Engineer: The target is a CopG family transcriptional regulator from Cyanophyceae: MKQSTKNALNRAYVSLQRIVNELYREVDKAVDNGDYADVSLLEARAERLFEEAEAIIVVIAEQENGR

The starting antibody Fv, with heavy (HC) and light (LC) chains each numbered sequentially: VH: EVQLVQSGAEVKKPGSSVKVSCKASGYTFNSYAISWVRQAPGQGLEWMGEIIPALDITYYAQKFQGRVTITADESTSTAYMELSSLRSEDTAVYYCARKAGLYDPDGDYWGQGTLVTVSS VL: NFMLTQPHSVSESPGKTVTISCTRSSGNIHAKFLQWYQQRPGSAPTTVIYRGSDRPSGVPDRFSGSIDSSSNSASLTISGLKTEDEADYYCQSYDYYRRSDVFGGGTKLTVL

Folding the sequences together gives this model.
């Protein structure tokens, strides 16, 4: 894997984690307001994006170890 | 089998530094985060920070910002934790742990622990 | 960070069932980030539950985990208690704002 590709995946990981953080801030606000439909919606999106961010770690490791 | 083998016990003077090693085997080292957790005598578990070796990204507990440095050497499959400006309240057993990945069936794996004693 | 509150100690007789609670102080408790560890004296912690309710290989099915969203808490339940279950138990979750793990204070389980 080219270093430029690895750098791009690293930036994608960091950006995804920032977005996930912001969604969990909104989850906490929705919990405080009793807006439990919004809690469910926001958590579903945050969990999905968190999983994509974690998958980036696996992709980099597989490409560098030749798995 | 997954193993994390830590360096031996240390006795340190206040104001000095300690560097604990954690050698991993039995898995692909850079596929997993390594966390560091300490436990003072008679106390609970306290998270210190973690490294994601594939990304060379570290996260630190706010309490330890500025005093802790966590690194990894992929060529030797070894993680390190260095704690500086040691005080007596830093006396603890220091653990490394491999964090479960997205699809792991078995949770975290822990090293055996390293006792660090800080005394004058 | 939020706090995870556990009872300091619990006790119960062999063969009985015990439940250890873990209550999150603020924000929402989330199964995906919730683990339970067992620590016997002089030993490293070991995982007995991860992701709220999943058991690692080798952990007996008498260990179970659950989440109660209404009380913002998790529970570790150990049925058919054995003397070897006598240990300290910690819950652990994840503070996404600080990108950090949070441990509960620990619960000493005594099997009488």
């Amino acid at each position: 894997m080219k270093q430029s590709t690895k750098n791009a995946l690293n930036r994608a990981y960091v950006s995804l984690q920032r977005i996930v953080n912001e969604l969990y801030r909104e989850v906490d606000k929705a919990v405080d307001n009793g807006d439990y439909a919004d809690v469910s919606l926001l958590e579903a999106r945050a969990e999905r994006l968190f999983e994509e961010a974690e998958a980036i770690i696996v992709v980099i490791a597989e490409q560098e170890n030749g798995r | 089998e997954v193993q994390l083998v830590q360096s031996g016990a240390e006795v340190k003077k206040p104001g000095s530094s300690v560097k604990v090693s954690c050698k991993a085997s039995g898995y692909t080292f850079n596929s997993y985060a390594i966390s560091w957790v300490r436990q003072a005598p008679g106390q609970g578990l306290e998270w210190m920070g973690e490294i994601i070796p594939a990304l060379d990204i570290t996260y630190y507990a706010q309490k330890f910002q500025g005093r802790v440095t966590i690194t990894a050497d992929e060529s030797t499959s070894t993680a390190y934790m260095e704690l500086s400006s040691l005080r007596s309240e830093d006396t603890a057993v220091y653990y490394c742990a491999r964090k479960a990945g997205l699809y792991d069936p078995d949770g975290d794996y822990w090293g055996q622990g390293t006792l660090v004693t800080v005394s004058s | 960070n939020f706090m995870l509150t556990q009872p300091h100690s619990v006790s119960e007789s062999p063969g009985k069932t015990v439940t250890i609670s873990c209550t999150r102080s603020s924000g929402n408790i989330h199964a995906k980030f919730l683990q339970w560890y067992q620590q016997r004296p002089g030993s490293a912690p070991t995982t007995v539950i991860y992701r709220g309710s999943d058991r690692p290989s080798g952990v007996p099915d008498r260990f179970s985990g659950s989440i109660d969203s209404s009380s913002n808490s998790a529970s570790l339940t150990i049925s058919g208690l054995k003397t070897e279950d006598e240990a300290d138990y910690y819950c652990q979750s994840y503070d996404y704002y600080r990108r950090s793990d949070v441990f509960g204070g620990g619960t000493k389980l005594t099997v009488l």

Analyst: Every structure and binding effect discussed here is a computational prediction, not a measurement.

Engineer: HC Asn30 touches target Ala61, and HC Leu102 touches target Glu51. Is predicted binding lost with HC Asn30Tyr plus Leu102Lys?

Analyst: Yes, predicted binding declines, so the starting design stays. HC Tyr30 hydrogen-bonds to target Lys6 and meets Glu64, while HC Lys102 touches target Glu51 without forming a salt bridge. These contacts don't explain the decline or single out either mutation.

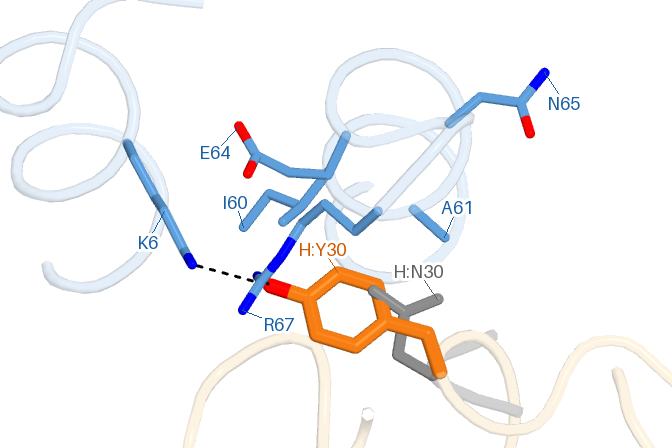
HC Asn30Tyr near target Lys6, Ala61 and Glu64, with the old side chain gray, the new one orange and target residues blue. The close-ups each come from a single predicted structure, whose polar contacts are dashed; the discussion ignores those that don't recur across predictions.

Engineer: HC Ala54 rests against target Ile60. Should HC Ala54Phe be avoided?

Analyst: Yes, modelled binding drops sharply. No reliable bound arrangement emerges, perhaps because a ring cannot fit where a methyl group sits.

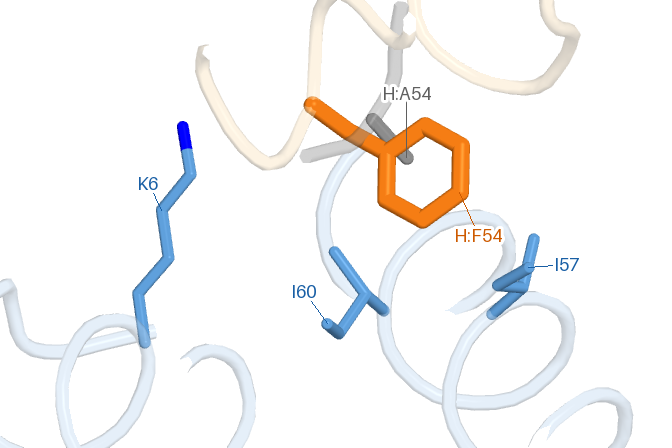
HC Ala54Phe beside target Lys6, Ile57 and Ile60.

Engineer: HC Leu55 contacts target Asn10, Tyr13 and Ile60, with a backbone hydrogen bond to Asn10. Summarise the binding consequence of HC Leu55Gln.

Analyst: Greatly reduced predicted binding, with no dependable placement of the antibody. A polar amide probably substitutes poorly for leucine on this largely hydrophobic patch.

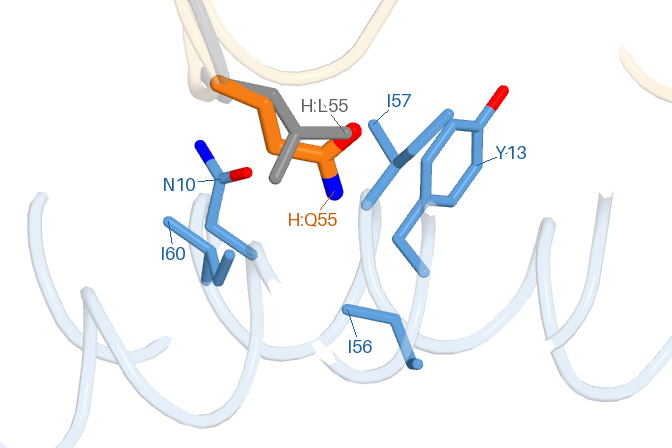
HC Leu55Gln overlaid on the earlier design's pose, near target Asn10, Tyr13 and Ile60.

Engineer: HC Ser31 only grazes target Ile57 and Ala61. Should I prioritize HC Ser31Val when choosing which binders to make?

Analyst: No, deprioritize it; computed binding falls. Valine settles against target Ala61, but HC Ala54 loses target Ile60. The extra bulk may displace the neighbouring loop.

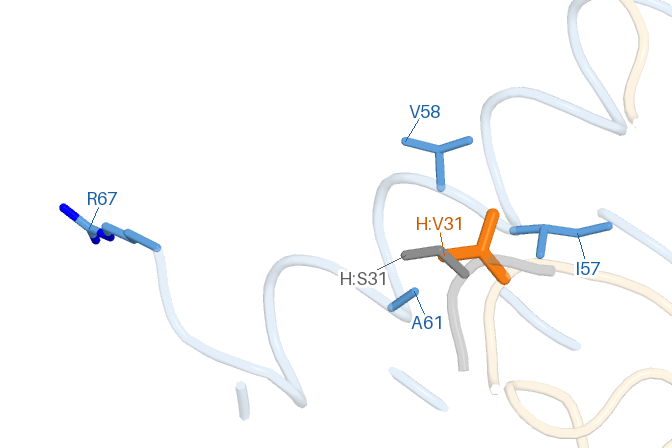
HC Ser31Val beside target Ile57, Val58 and Ala61.

Engineer: Back to HC Leu55, against target Asn10, Tyr13 and Ile60. Does HC Leu55Tyr improve predicted affinity?

Analyst: No, predicted affinity drops steeply, and the complex has no trustworthy geometry. The site seems to need leucine's size and shape as well as its nonpolar character.

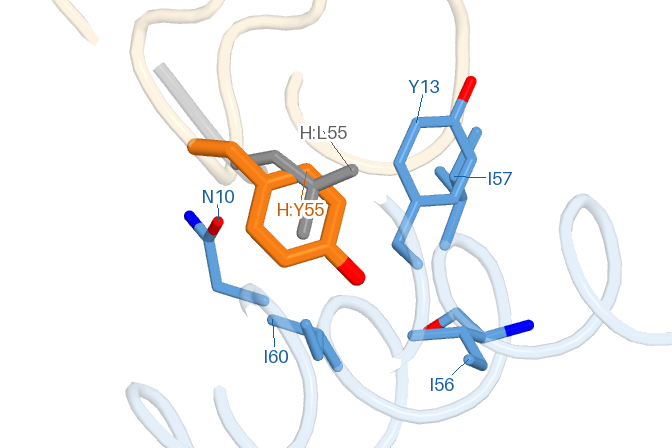
HC Leu55Tyr overlaid on the earlier design's pose, near target Asn10, Tyr13 and Ile60.

Engineer: LC His30 touches target Glu43. LC Tyr97 lies against target Arg25, hydrogen-bonding to its backbone and to Asp28. Is predicted binding lost with LC His30Phe plus Tyr97Val?

Analyst: No, it's predicted to be roughly preserved, and the start remains the best design so far. LC Phe30 contacts target Tyr24, Val27 and Glu43. LC Val97 still touches target Arg25 but loses the hydrogen bonds. Added packing may offset that loss.

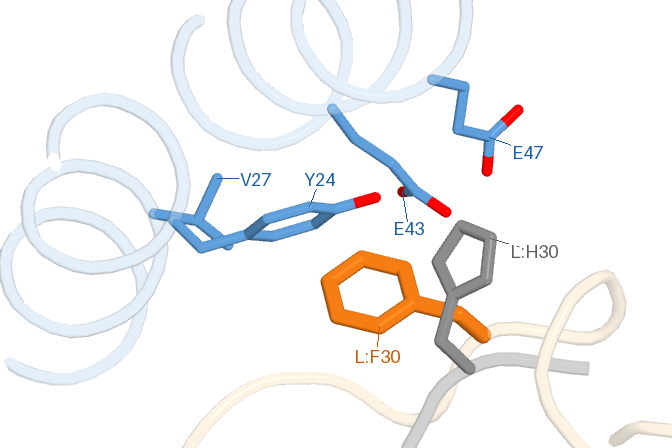
LC His30Phe among target Tyr24, Val27 and Glu43.

Engineer: Should HC Leu55Asp, replacing the leucine against target Asn10, Tyr13 and Ile60, be avoided?

Analyst: Yes, expected binding drops heavily, with no credible bound structure. Burying a charge here is probably costly, and glutamine, tyrosine and aspartate together suggest a preference for an aliphatic side chain.

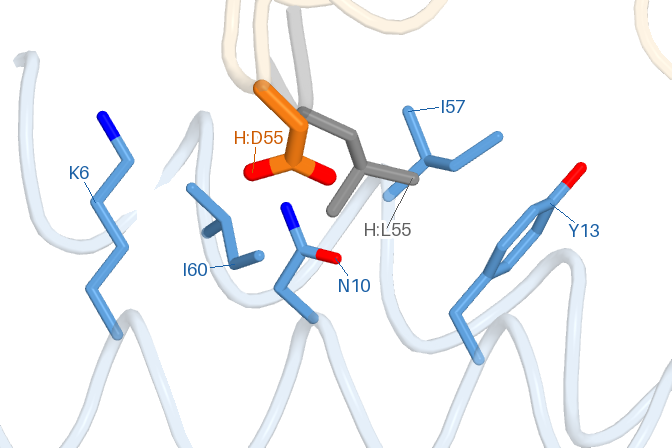
HC Leu55Asp overlaid on the earlier design's pose, near target Asn10, Tyr13 and Ile60.

Engineer: HC Ala54 touches target Ile60, and LC Tyr97 engages target Arg25 and Asp28. Summarise the binding consequence of HC Ala54Asp plus LC Tyr97Phe.

Analyst: Much reduced binding is predicted, and the contacts are too uncertain to read. I suspect the HC mutation, since that position also rejects phenylalanine, but this variant doesn't isolate it.

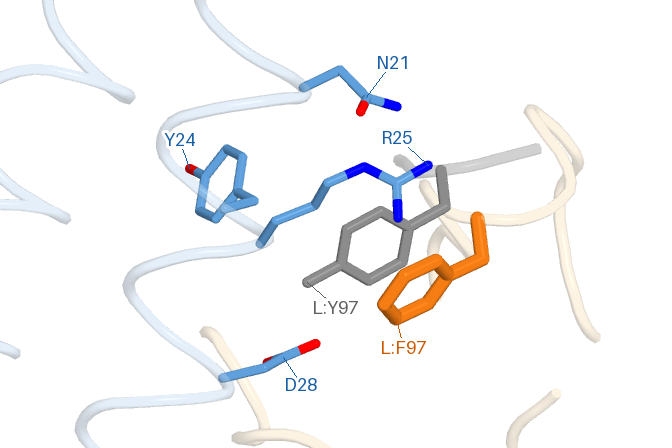
LC Tyr97Phe overlaid on the earlier design's pose, near target Arg25 and Asp28.

Engineer: LC Tyr96 contacts target Asn21 and Tyr24, with a backbone hydrogen bond to Asn21. LC Tyr97 engages target Arg25 and Asp28. Should I prioritize LC Tyr96Phe plus Tyr97Asp?

Analyst: Yes, predicted binding rises, making this the best design so far. LC Phe96 loses the backbone bond but extends its packing to target Val20 and Phe50. LC Asp97 forms a salt bridge with target Arg25 and hydrogen-bonds to Asn21. Both hydrophobic burial and charge pairing plausibly help, though their shares are unknown.

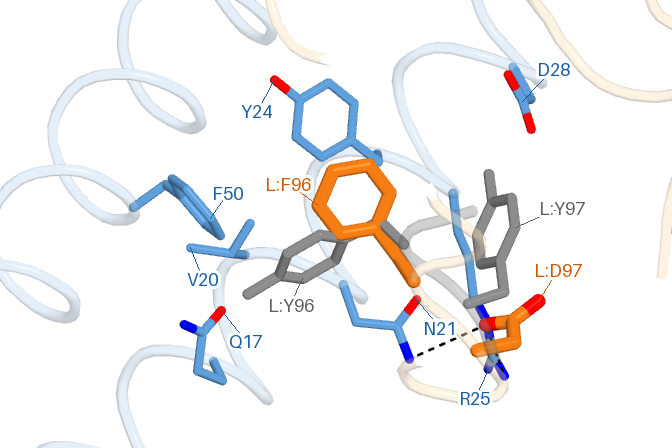
LC Tyr96Phe and Tyr97Asp with target Val20, Asn21, Tyr24, Arg25 and Phe50.

Engineer: In that design, HC Tyr103 has no consistent target contact. Does adding HC Tyr103Thr improve predicted affinity?

Analyst: Yes, predicted affinity improves, and the mutation carries forward. Threonine touches target Glu51, and HC Leu102 gains target Phe50. A smaller side chain may let this loop sit closer to the helix.

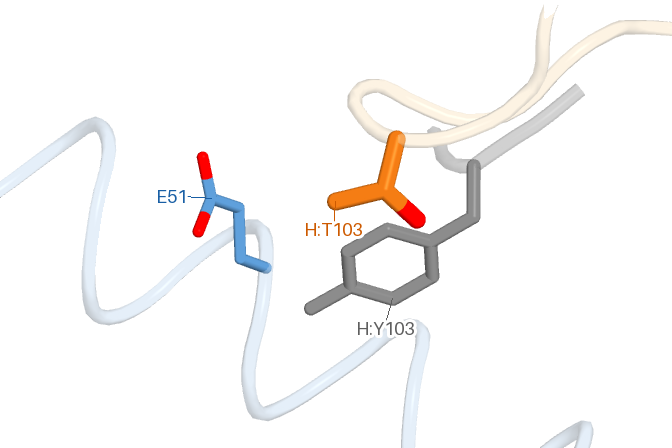
HC Tyr103Thr beside target Glu51.

Engineer: LC Phe96 nestles among target Val20, Asn21, Tyr24 and Phe50. Is predicted binding lost with LC Phe96Val?

Analyst: Yes, modelled binding declines, so phenylalanine stays. Valine restores the backbone bond to target Asn21 but misses Phe50. HC Leu102 also leaves target Phe50, and HC Thr103 leaves target Glu51. The ring's reach may help both chains pack here.

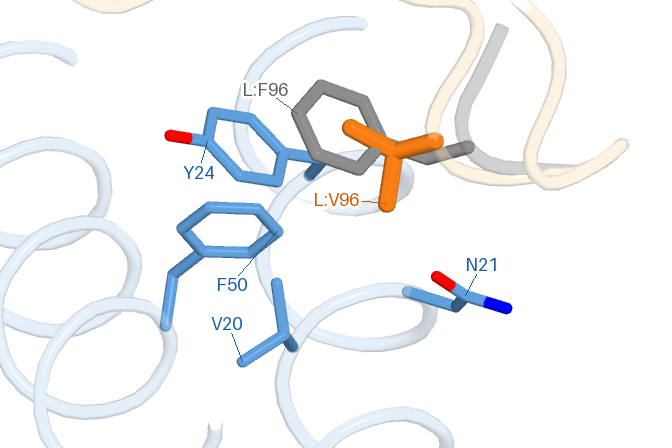
LC Phe96Val among target Val20, Asn21, Tyr24 and Phe50.

Engineer: HC Gly101 just brushes target Glu54. Summarise the binding consequence of HC Gly101Arg.

Analyst: Enhanced predicted binding, so it joins the best design so far. Arginine lies against target Glu54 and Val58, probably filling space that glycine leaves empty. Its charge may suit this acidic surface, although no salt bridge appears.

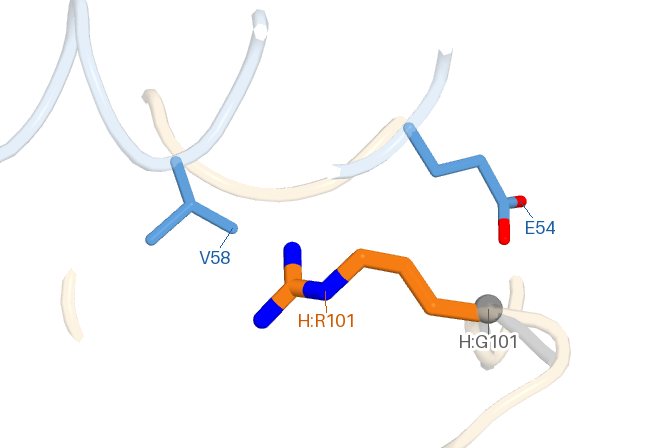
HC Gly101Arg beside target Glu54 and Val58.

Engineer: HC Ser31 skims target Ile57 and Ala61. HC Leu102 now contacts target Glu47, Phe50 and Glu51, with a backbone hydrogen bond to Glu54. Should I prioritize HC Ser31Asn plus Leu102Phe?

Analyst: No, deprioritize the pair; computed binding falls. Phenylalanine keeps leucine's contacts, and asparagine makes only glancing ones. Hydrogen bonds disappear from HC Thr28 to target Arg67 and from HC Asn30 to target Glu64 and Asn65, but the cause of the decline is unclear.

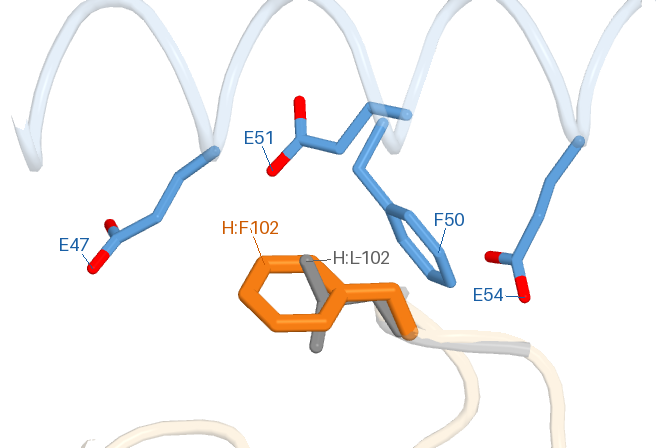
HC Leu102Phe among target Glu47, Phe50, Glu51 and Glu54.

Engineer: In the best design so far, HC Asn30 touches target Ala61 and hydrogen-bonds to Glu64 and Asn65. Does HC Asn30Asp improve predicted affinity?

Analyst: No, predicted affinity is about steady, so asparagine stays. Aspartate keeps target Ala61 but loses those hydrogen bonds, and HC Thr28 loses its bond to target Arg67. They may contribute little, or new contacts, such as HC Ala54 with target Ala61, may compensate.

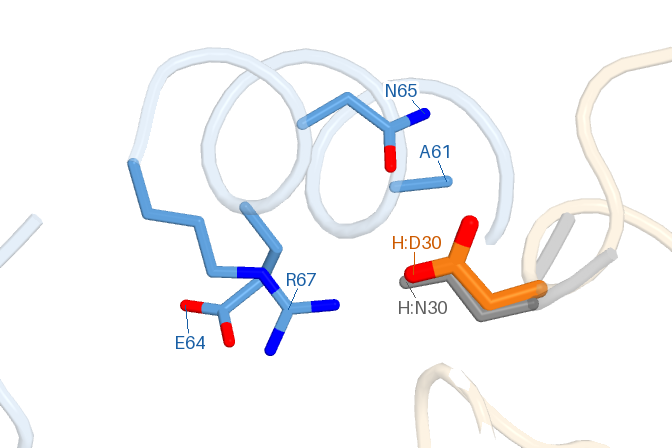
HC Asn30Asp near target Ala61, Glu64, Asn65 and Arg67.

Engineer: HC Tyr32 scarcely reaches target Ile57, while LC Phe33 sits against target Tyr24 and Phe50. Should HC Tyr32Ser plus LC Phe33Val be avoided?

Analyst: Yes, predicted binding drops sharply, so neither is kept. LC Val33 retains target Phe50 but loses Tyr24. HC Leu102 loses its backbone bond to target Glu54, and HC Thr103 loses target Glu51. Either ring might support the surrounding loops; their effects can't be separated.

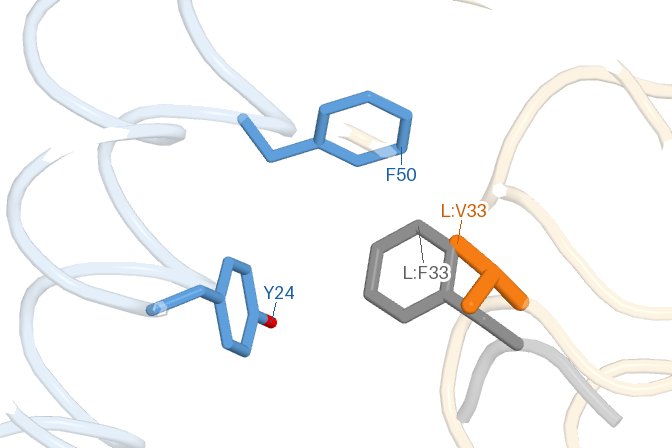
LC Phe33Val beside target Tyr24 and Phe50.

Engineer: Which design is best overall?

Analyst: The one carrying LC Tyr96Phe, LC Tyr97Asp, HC Tyr103Thr and HC Gly101Arg, which is predicted to bind far better than the start.

Its sequence: VH: EVQLVQSGAEVKKPGSSVKVSCKASGYTFNSYAISWVRQAPGQGLEWMGEIIPALDITYYAQKFQGRVTITADESTSTAYMELSSLRSEDTAVYYCARKARLTDPDGDYWGQGTLVTVSS VL: NFMLTQPHSVSESPGKTVTISCTRSSGNIHAKFLQWYQQRPGSAPTTVIYRGSDRPSGVPDRFSGSIDSSSNSASLTISGLKTEDEADYYCQSYDFDRRSDVFGGGTKLTVL

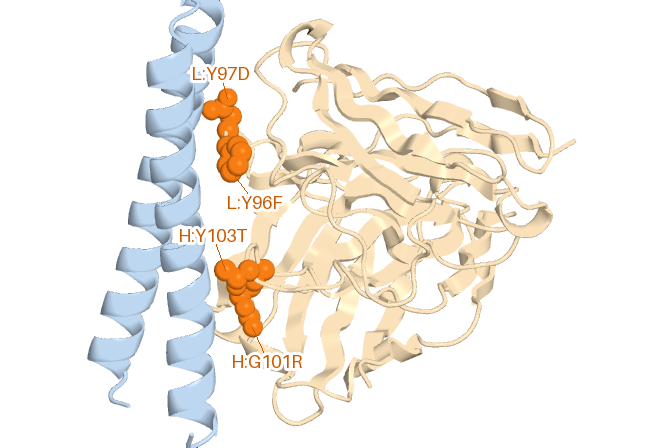
The whole final complex, with the target pale blue, the binder pale orange and side chains that differ from the start as orange spheres.

Engineer: What does this target want from a binder?

Analyst: The predictions favor a small residue at HC 54 beside target Ile60, and leucine at HC 55 against target Asn10 and Tyr13. They favor phenylalanine at LC 96, and probably LC 33, against target Tyr24 and Phe50, alongside an LC 97 aspartate pairing with target Arg25. Along the target's acidic helix, from Glu47 to Val58, they favor a long, positive HC Arg101 and a compact HC Thr103 flanking the retained HC Leu102.

They argue against bulk at HC 54, polar or aromatic replacements at HC 55, enlarging HC Ser31, shrinking LC Phe96, and removing the HC Tyr32 and LC Phe33 rings together.